# Mutating a minibinder against a DUF5655 domain-containing protein

The target was a DUF5655 domain-containing protein from Cyanobacteriota.

Target sequence: MSRDILKNYLDAVEQSLLTLPNTDVEQFTATILTSERANLKLRIRFHGQYLLAISEALLIVNGQVSYLDYRYHCQNEKNELIFRYDNTPHFPELPSFPHHKHLGDTVIAADKPDITHVLQEAIELVNRDN

Starting binder sequence: MAERYLGVPLEEARPLSRDEARRVRARLRAAGVEQRKFLRRGDEAYYFFIRPDGTVLAAFRVRL

This is the structural model for those sequences.
């Protein structure tokens, strides 16, 4: 049951990457650690320019996928940060704590996005700059 | 394609149809393979299934 839920989630992420235009998947590693724990690591290159690096530490809670840790990091070809979502508990003053978003040097409140939203955000950056 | 991944030249990954790849993936999933890696280069997807000792159990490629 829980192992199938994790495998189905990871398969869905993989499938979403097959339809992206003008992208390379430089890394995708999915590791099932237990029936209720998995790790995902992913690097996507858009138009040979922007890199989206994604990591998730997954846990099954009440029959549903939950996230112990995540990091959704987007950088340009010069390795400069464009945006990052993560839940490292550094900013207790934010109403979304521990969740937050980096925009260059600024940190703002943001709840955890789905990977689909992050992919679309990266695509929009590529489209704007090309 | 001279590119290598995990010691395997990408052109040596077994070419499969989408249906064949689906069946092989289902069989490996049922067999309990716990780590997999995936690459995409243009219109091709490359799948690697990894043994607990880190060696490649199966490698195949599918045209998208």
């Amino acid at each position: 049951m829980s192992r199938d839920i994790l495998k189905n989630y990871l398969d869905a992420v993989e499938q979403s990457l097959l339809t992206l235009p003008n992208t390379d998947v430089e890394q995708f590693t999915a590791t099932i650690l237990t029936s209720e724990r998995a790790n995902l690591k992913l690097r996507i290159r858009f138009h040979g320019q922007y890199l989206l690096a994604i990591s998730e530490a997954l846990l099954i809670v009440n029959g549903q996928v939950s996230y112990l840790d995540y990091r959704y990091h987007c950088q340009n070809e010069k390795n400069e940060l464009i945006f990052r979502y993560d839940n490292t508990p550094h900013f207790p003053e934010l109403p979304s704590f521990p969740h937050h978003k980096h925009l260059g040097d600024t940190v703002i409140a943001a709840d955890k996005p789905d990977i689909t939203h992050v992919l679309q955000e990266a695509i929009e950056l590529v489209n704007r700059d090309n | 394609m001279a590119e290598r991944y995990l010691g395997v030249p990408l052109e040596e990954a077994r070419p499969l149809s989408r249906d064949e790849a689906r069946r092989v993936r289902a069989r490996l999933r049922a067999a309990g393979v716990e780590q997999r890696k995936f690459l995409r280069r243009g219109d091709e997807a490359y799948y690697f299934f990894i043994r607990p000792d880190g060696t490649v159990l199966a490698a195949f490629r599918v045209r998208l």

All structures and changes in binding described here were computed, and none was measured.

1. With R25V in place, the binder was predicted to fall far below the baseline, initially the starting design. R25, in the binder's first helix, had formed salt bridges with target D11 and E14. The candidate had no reliable binding pose, perhaps because valine was too short to reach the target helix.

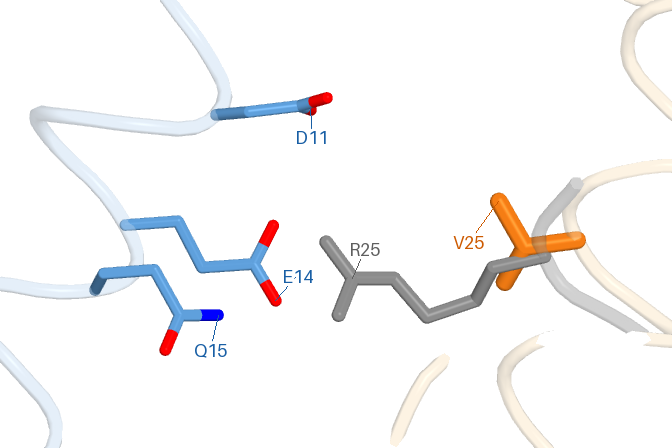
R25V near target D11, E14 and Q15, with the old side chain gray, the new one orange and target residues blue. Dashes in these pictures mark polar contacts in a single prediction; some don't hold up in repeat predictions, and the text doesn't count them.

2. R25N greatly hindered predicted binding. Asparagine can donate hydrogen bonds to carboxylates such as target D11 and E14, yet the model found no convincing complex. Polarity apparently could not make up for arginine's lost reach and charge.

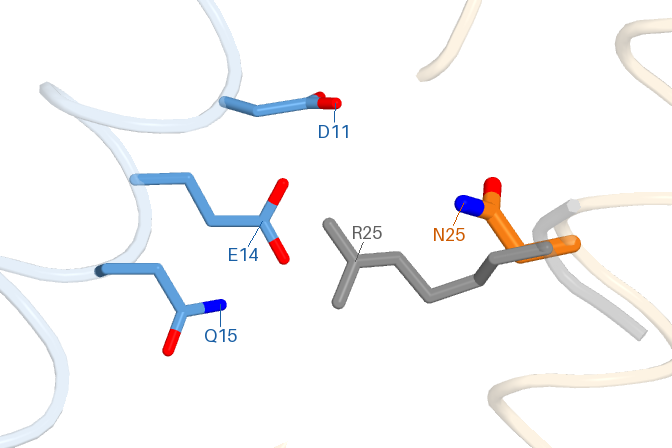
R25N near target D11, E14 and Q15.

3. Predicted binding after F38S + R41W was much weaker. In the binder's first strand, F38 had packed against target E14, L17, L18, V25 and F28, while R41 had hydrogen-bonded to the backbone of target V25. No dependable pose remained. Serine offers little to a hydrophobic patch, but either mutation could have been responsible.

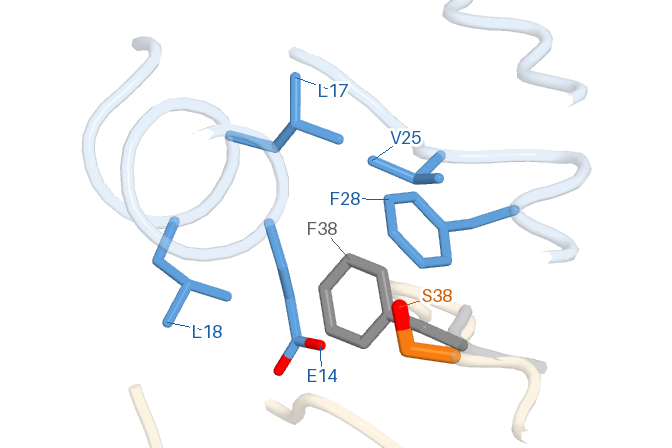
F38S laid onto the earlier pose, with target E14, L17, L18, V25 and F28.

4. R25A + L64A left a far weaker binder in the prediction. Alanine removed both the charged group that met target D11 and E14 and the C-terminal leucine that rested on target L18. The candidate could not be placed with confidence, and the effects of the two truncations could not be separated.

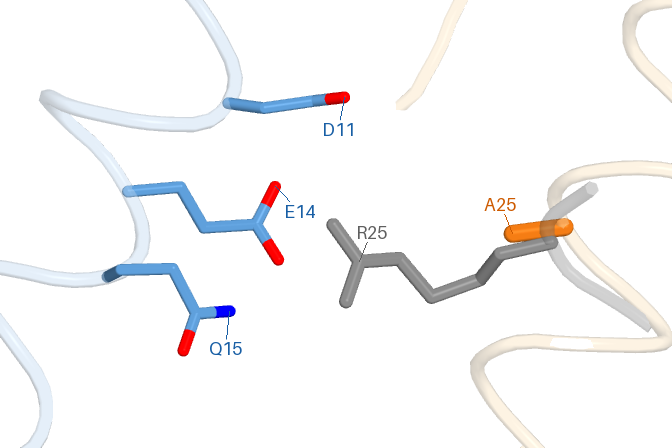
R25A laid onto the earlier pose, with target D11, E14 and Q15.

5. With R36H in place, the modelled binder underperformed the baseline. This first-strand position kept its backbone hydrogen bond to target A30, but traded salt bridges with target D11 and E14 for a hydrogen bond to E14 and packing on F28. Binder R29 and Q35 also lost contacts, suggesting that the ring fitted less comfortably than a flexible chain.

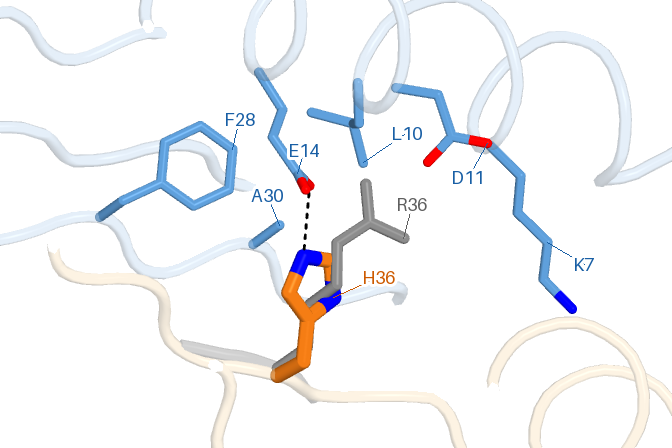
R36H among target K7, L10, D11, E14, F28 and A30.

6. F38V severely hindered computed binding, and the pose became uncertain. Valine is hydrophobic and well suited to strands, but it was probably too short to fill the space phenylalanine had occupied among target L17, L18, V25 and F28.

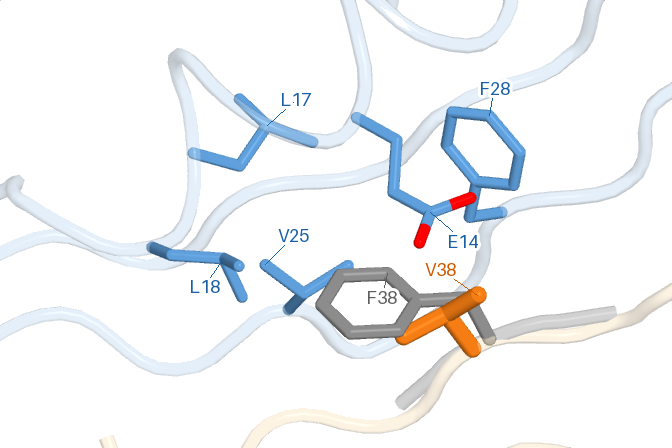
F38V laid onto the earlier pose, with target E14, L17, L18, V25 and F28.

7. Binding after R41A was expected to be far weaker. Alanine could not supply the arginine's hydrogen bond to the backbone of target V25, and no credible pose emerged. That bond may have secured the end of the strand, although it hardly explained so large a loss.

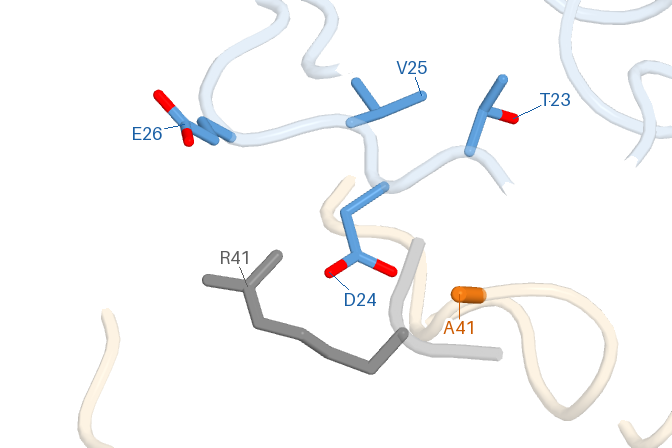
R41A laid onto the earlier pose, with target T23, D24, V25 and E26.

8. E34H left a stronger predicted binder and became the baseline. In the loop before the first strand, E34 had formed a salt bridge with target R3 and packed on target I32. Histidine retained only the backbone hydrogen bond to I32. The contacts did not explain the gain, but the salt bridge was evidently dispensable.

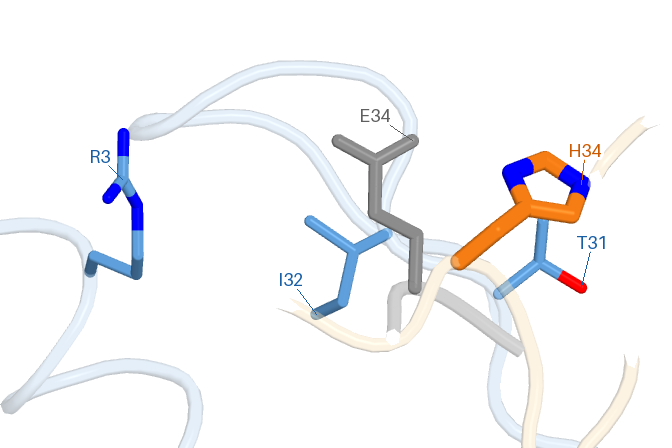
E34H near target R3, T31 and I32.

9. With F38M in place, the binder was predicted to outbind the baseline, and the mutation was carried forward. Methionine gave up packing on target E14 but kept L17, L18, V25 and F28, along with the backbone bond to F28. Binder H34 gained contacts with target T31 and I32, and binder R40 with target L18. A long, flexible, nonpolar chain may have filled the patch while letting its neighbours settle closer.

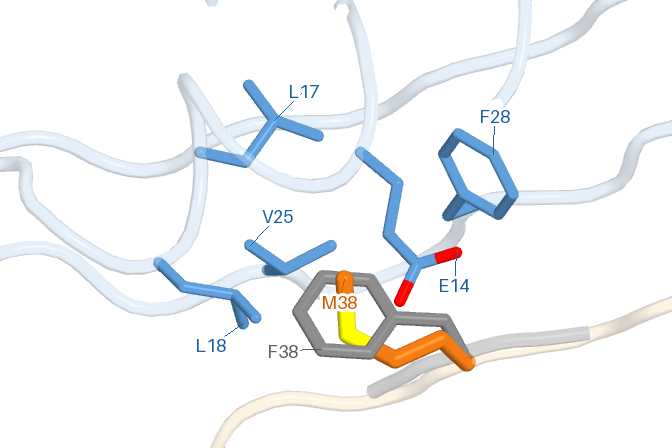
F38M among target E14, L17, L18, V25 and F28.

10. R36Y + K37E hindered predicted binding. Tyrosine hydrogen-bonded to target E14 and packed on E14, F28 and A30, but made no salt bridges. Next along the strand, E37 preserved lysine's contacts with target T29. Binder R29 lost hydrogen bonds to target K7 and N8 and lay near the like charge of K7. A ring at 36 may again have fitted poorly, though K37E could have contributed.

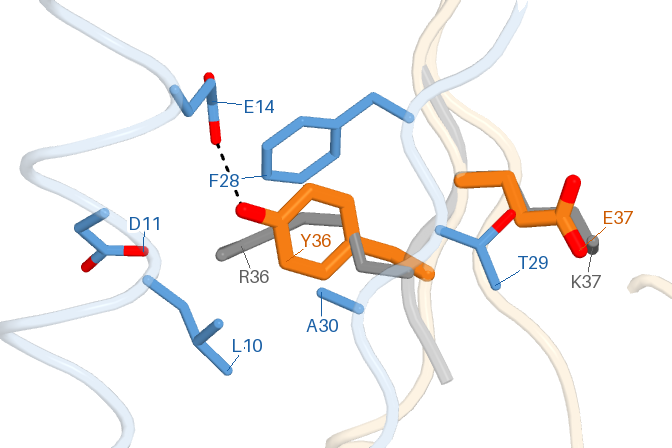
R36Y + K37E with target L10, D11, E14, F28, T29 and A30.

11. Modelled binding after R40Q was much weaker. From the first strand, R40 had hydrogen-bonded to target T23 and to the backbone of target L17, L18 and L20. Glutamine kept only the backbone pairing and packing with target V25, and binder M38 lost touch with target L17. Arginine's long, positive side chain probably suited the carbonyls exposed at the end of the target helix.

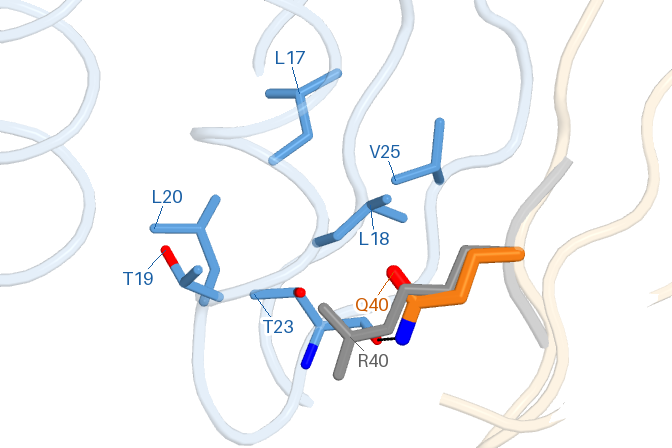
R40Q with target L17, L18, T19, L20, T23 and V25.

12. V33A + G42S left a much poorer binder in the model, with no trustworthy pose. The mutations lay in the loops flanking the first strand, where V33 had only grazed target I32 and the G42 backbone had hydrogen-bonded to target D24. Glycine permits turns that other residues resist, so serine may have strained its loop, but neither mutation was tested alone.

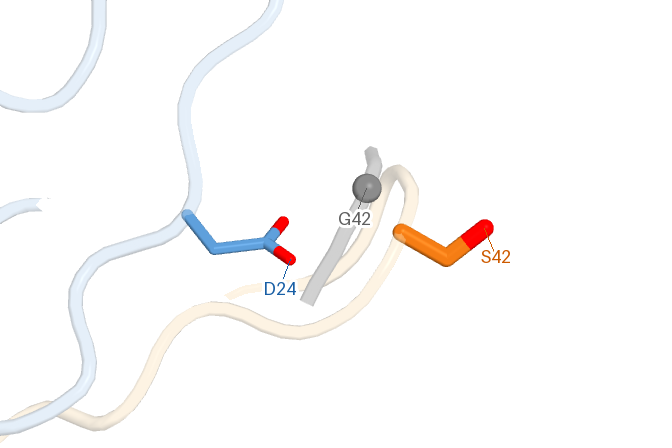
G42S laid onto the earlier pose, with target D24.

13. With R25M + R29I in place, the binder roughly matched the baseline in predicted binding and was not adopted. Methionine only brushed target E14, where R25 had made a salt bridge. Along the same binder helix, isoleucine still packed on target K7 but lost the polar contacts of R29 with target K7, N8 and D11. On this baseline, the charges of these arginines therefore seemed unnecessary.

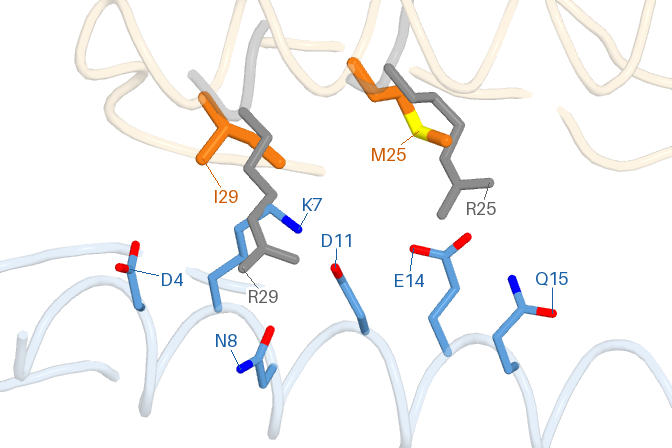
R25M + R29I with target D4, K7, N8, D11, E14 and Q15.

14. Q35N + M38Y sharply hindered computed binding and left the pose unresolved. Q35, in the first strand, had packed on target T29 and T31 and hydrogen-bonded to T31, which the shorter asparagine might not reach. Tyrosine would bring a hydroxyl into the nonpolar patch that M38 had filled. Either could account for the loss.

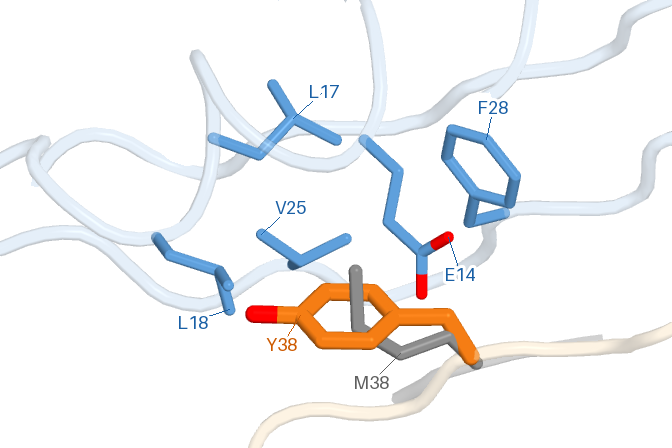
M38Y among target E14, L17, L18, V25 and F28.

15. Predicted binding after R25Y was about the same, so the baseline stood. Tyrosine replaced the salt bridge to target E14 with packing and a hydrogen bond on target D11, while binder R40 lost contacts with target L18 and T23. Length may have mattered more than charge at 25, although the short residues had been tried on an earlier baseline.

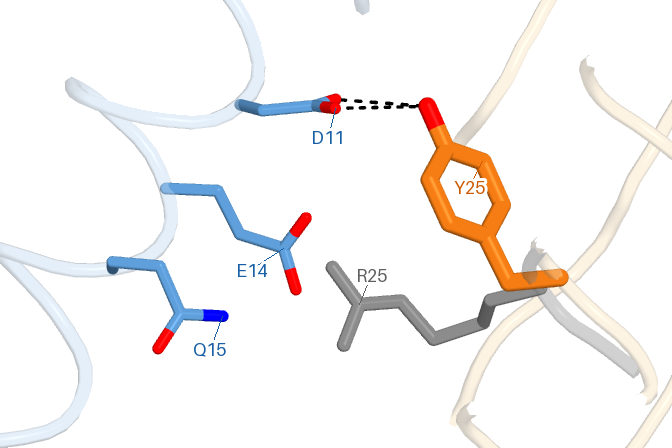
R25Y near target D11, E14 and Q15.

16. V33I left a weaker predicted binder. The larger loop residue lost valine's faint contact with target I32. Binder H34 also stopped packing on target T31, although binder R36 gained packing on target A30. These small shifts offered no clear explanation, but the extra bulk may have disturbed the loop.

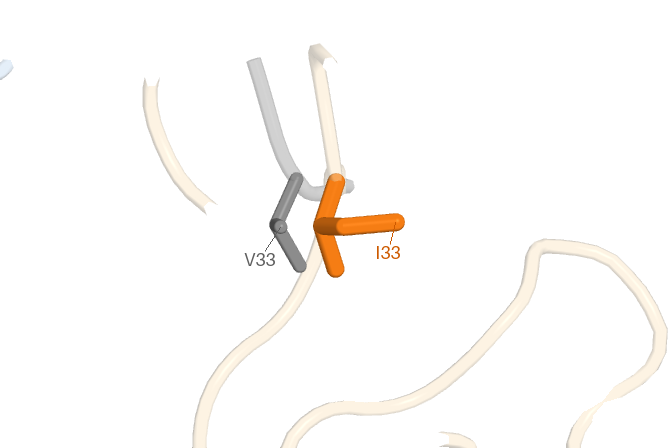
V33I, with no target residue close enough to be drawn.

17. With H34N + I50P in place, the binder was computed to outbind the baseline and replaced it. Asparagine kept the hydrogen bonds to the backbone of target I32 but lost packing on target T31. Position 50, in the binder's second strand, had no steady target contact before or after. Binder R36 gained packing on target A30, while binder R29 lost polar contacts with target K7, N8 and D11. The gain could not be traced to these contacts or to either mutation alone.

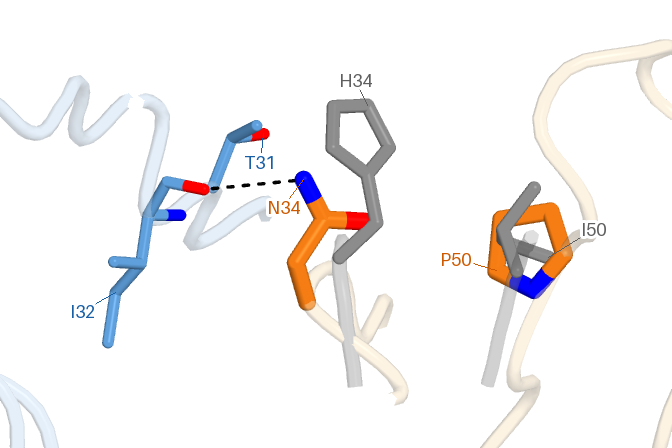
H34N + I50P, with target T31 and I32.

18. R36L + K37R was roughly neutral for predicted binding and was not retained. Leucine gave up the salt bridges with target D11 and E14 but kept packing on target F28 and the backbone bond to A30. R37 packed on target T29 without lysine's hydrogen bond. At least in this pairing, position 36 needed no charge, suggesting that shape had counted against the earlier rings.

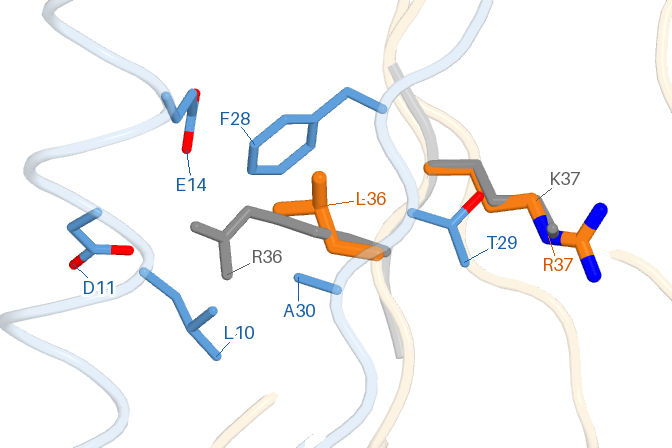
R36L + K37R with target L10, D11, E14, F28, T29 and A30.

19. Computed binding after R40Q, now made on the newer baseline, was far weaker. Glutamine lost the hydrogen bonds to the backbone of target L17 and L20, and the pose shifted. The backbone of binder 40 paired with target T23 instead of V25, while binder N34 and R36 paired with target A30 and F28. The strand had slipped by two residues, suggesting that R40 helped fix its register.

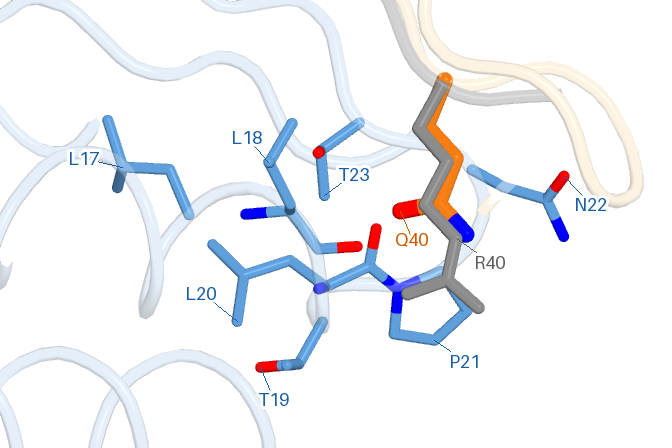
R40Q with the old binder laid onto the new pose, near target L17 to T23.

The best design was candidate 17, which differed from the start by E34N + F38M + I50P. Its interface was modelled with confidence, and its predicted binding was far stronger than that of the starting design.

Final binder sequence: MAERYLGVPLEEARPLSRDEARRVRARLRAAGVNQRKMLRRGDEAYYFFPRPDGTVLAAFRVRL

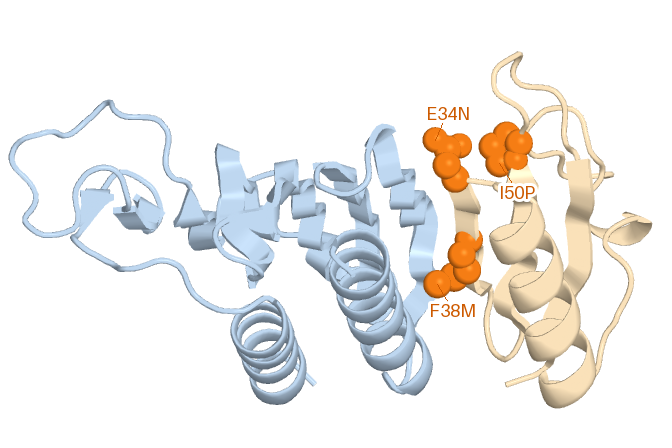
The final complex, with the target pale blue, the binder pale orange and side chains that differ from the start as orange spheres.

The predictions favored a binder whose positions 34, 36, 38 and 40 paired by backbone hydrogen bonds with target I32, A30, F28 and V25. Position 38 called for a long nonpolar side chain against target L18, V25 and F28, with methionine preferred to phenylalanine. Position 40 called for arginine to reach the backbone at the end of the target helix, and R41 was also worth keeping. At 34, histidine was preferred to glutamate, and asparagine did better still when accompanied by P50.

Salt bridges to target D11 and E14 appeared more negotiable. Position 25 accepted long side chains, charged or not, while 29 accepted isoleucine and 36 leucine, each within a double mutation. The predictions disfavored short residues at 25 and 38, rings at 36, isoleucine at 33, glutamine at 40 and alanine at 41. Tyrosine at 38 and changes to Q35, G42 or L64 also warranted caution, though they were tested only alongside other mutations.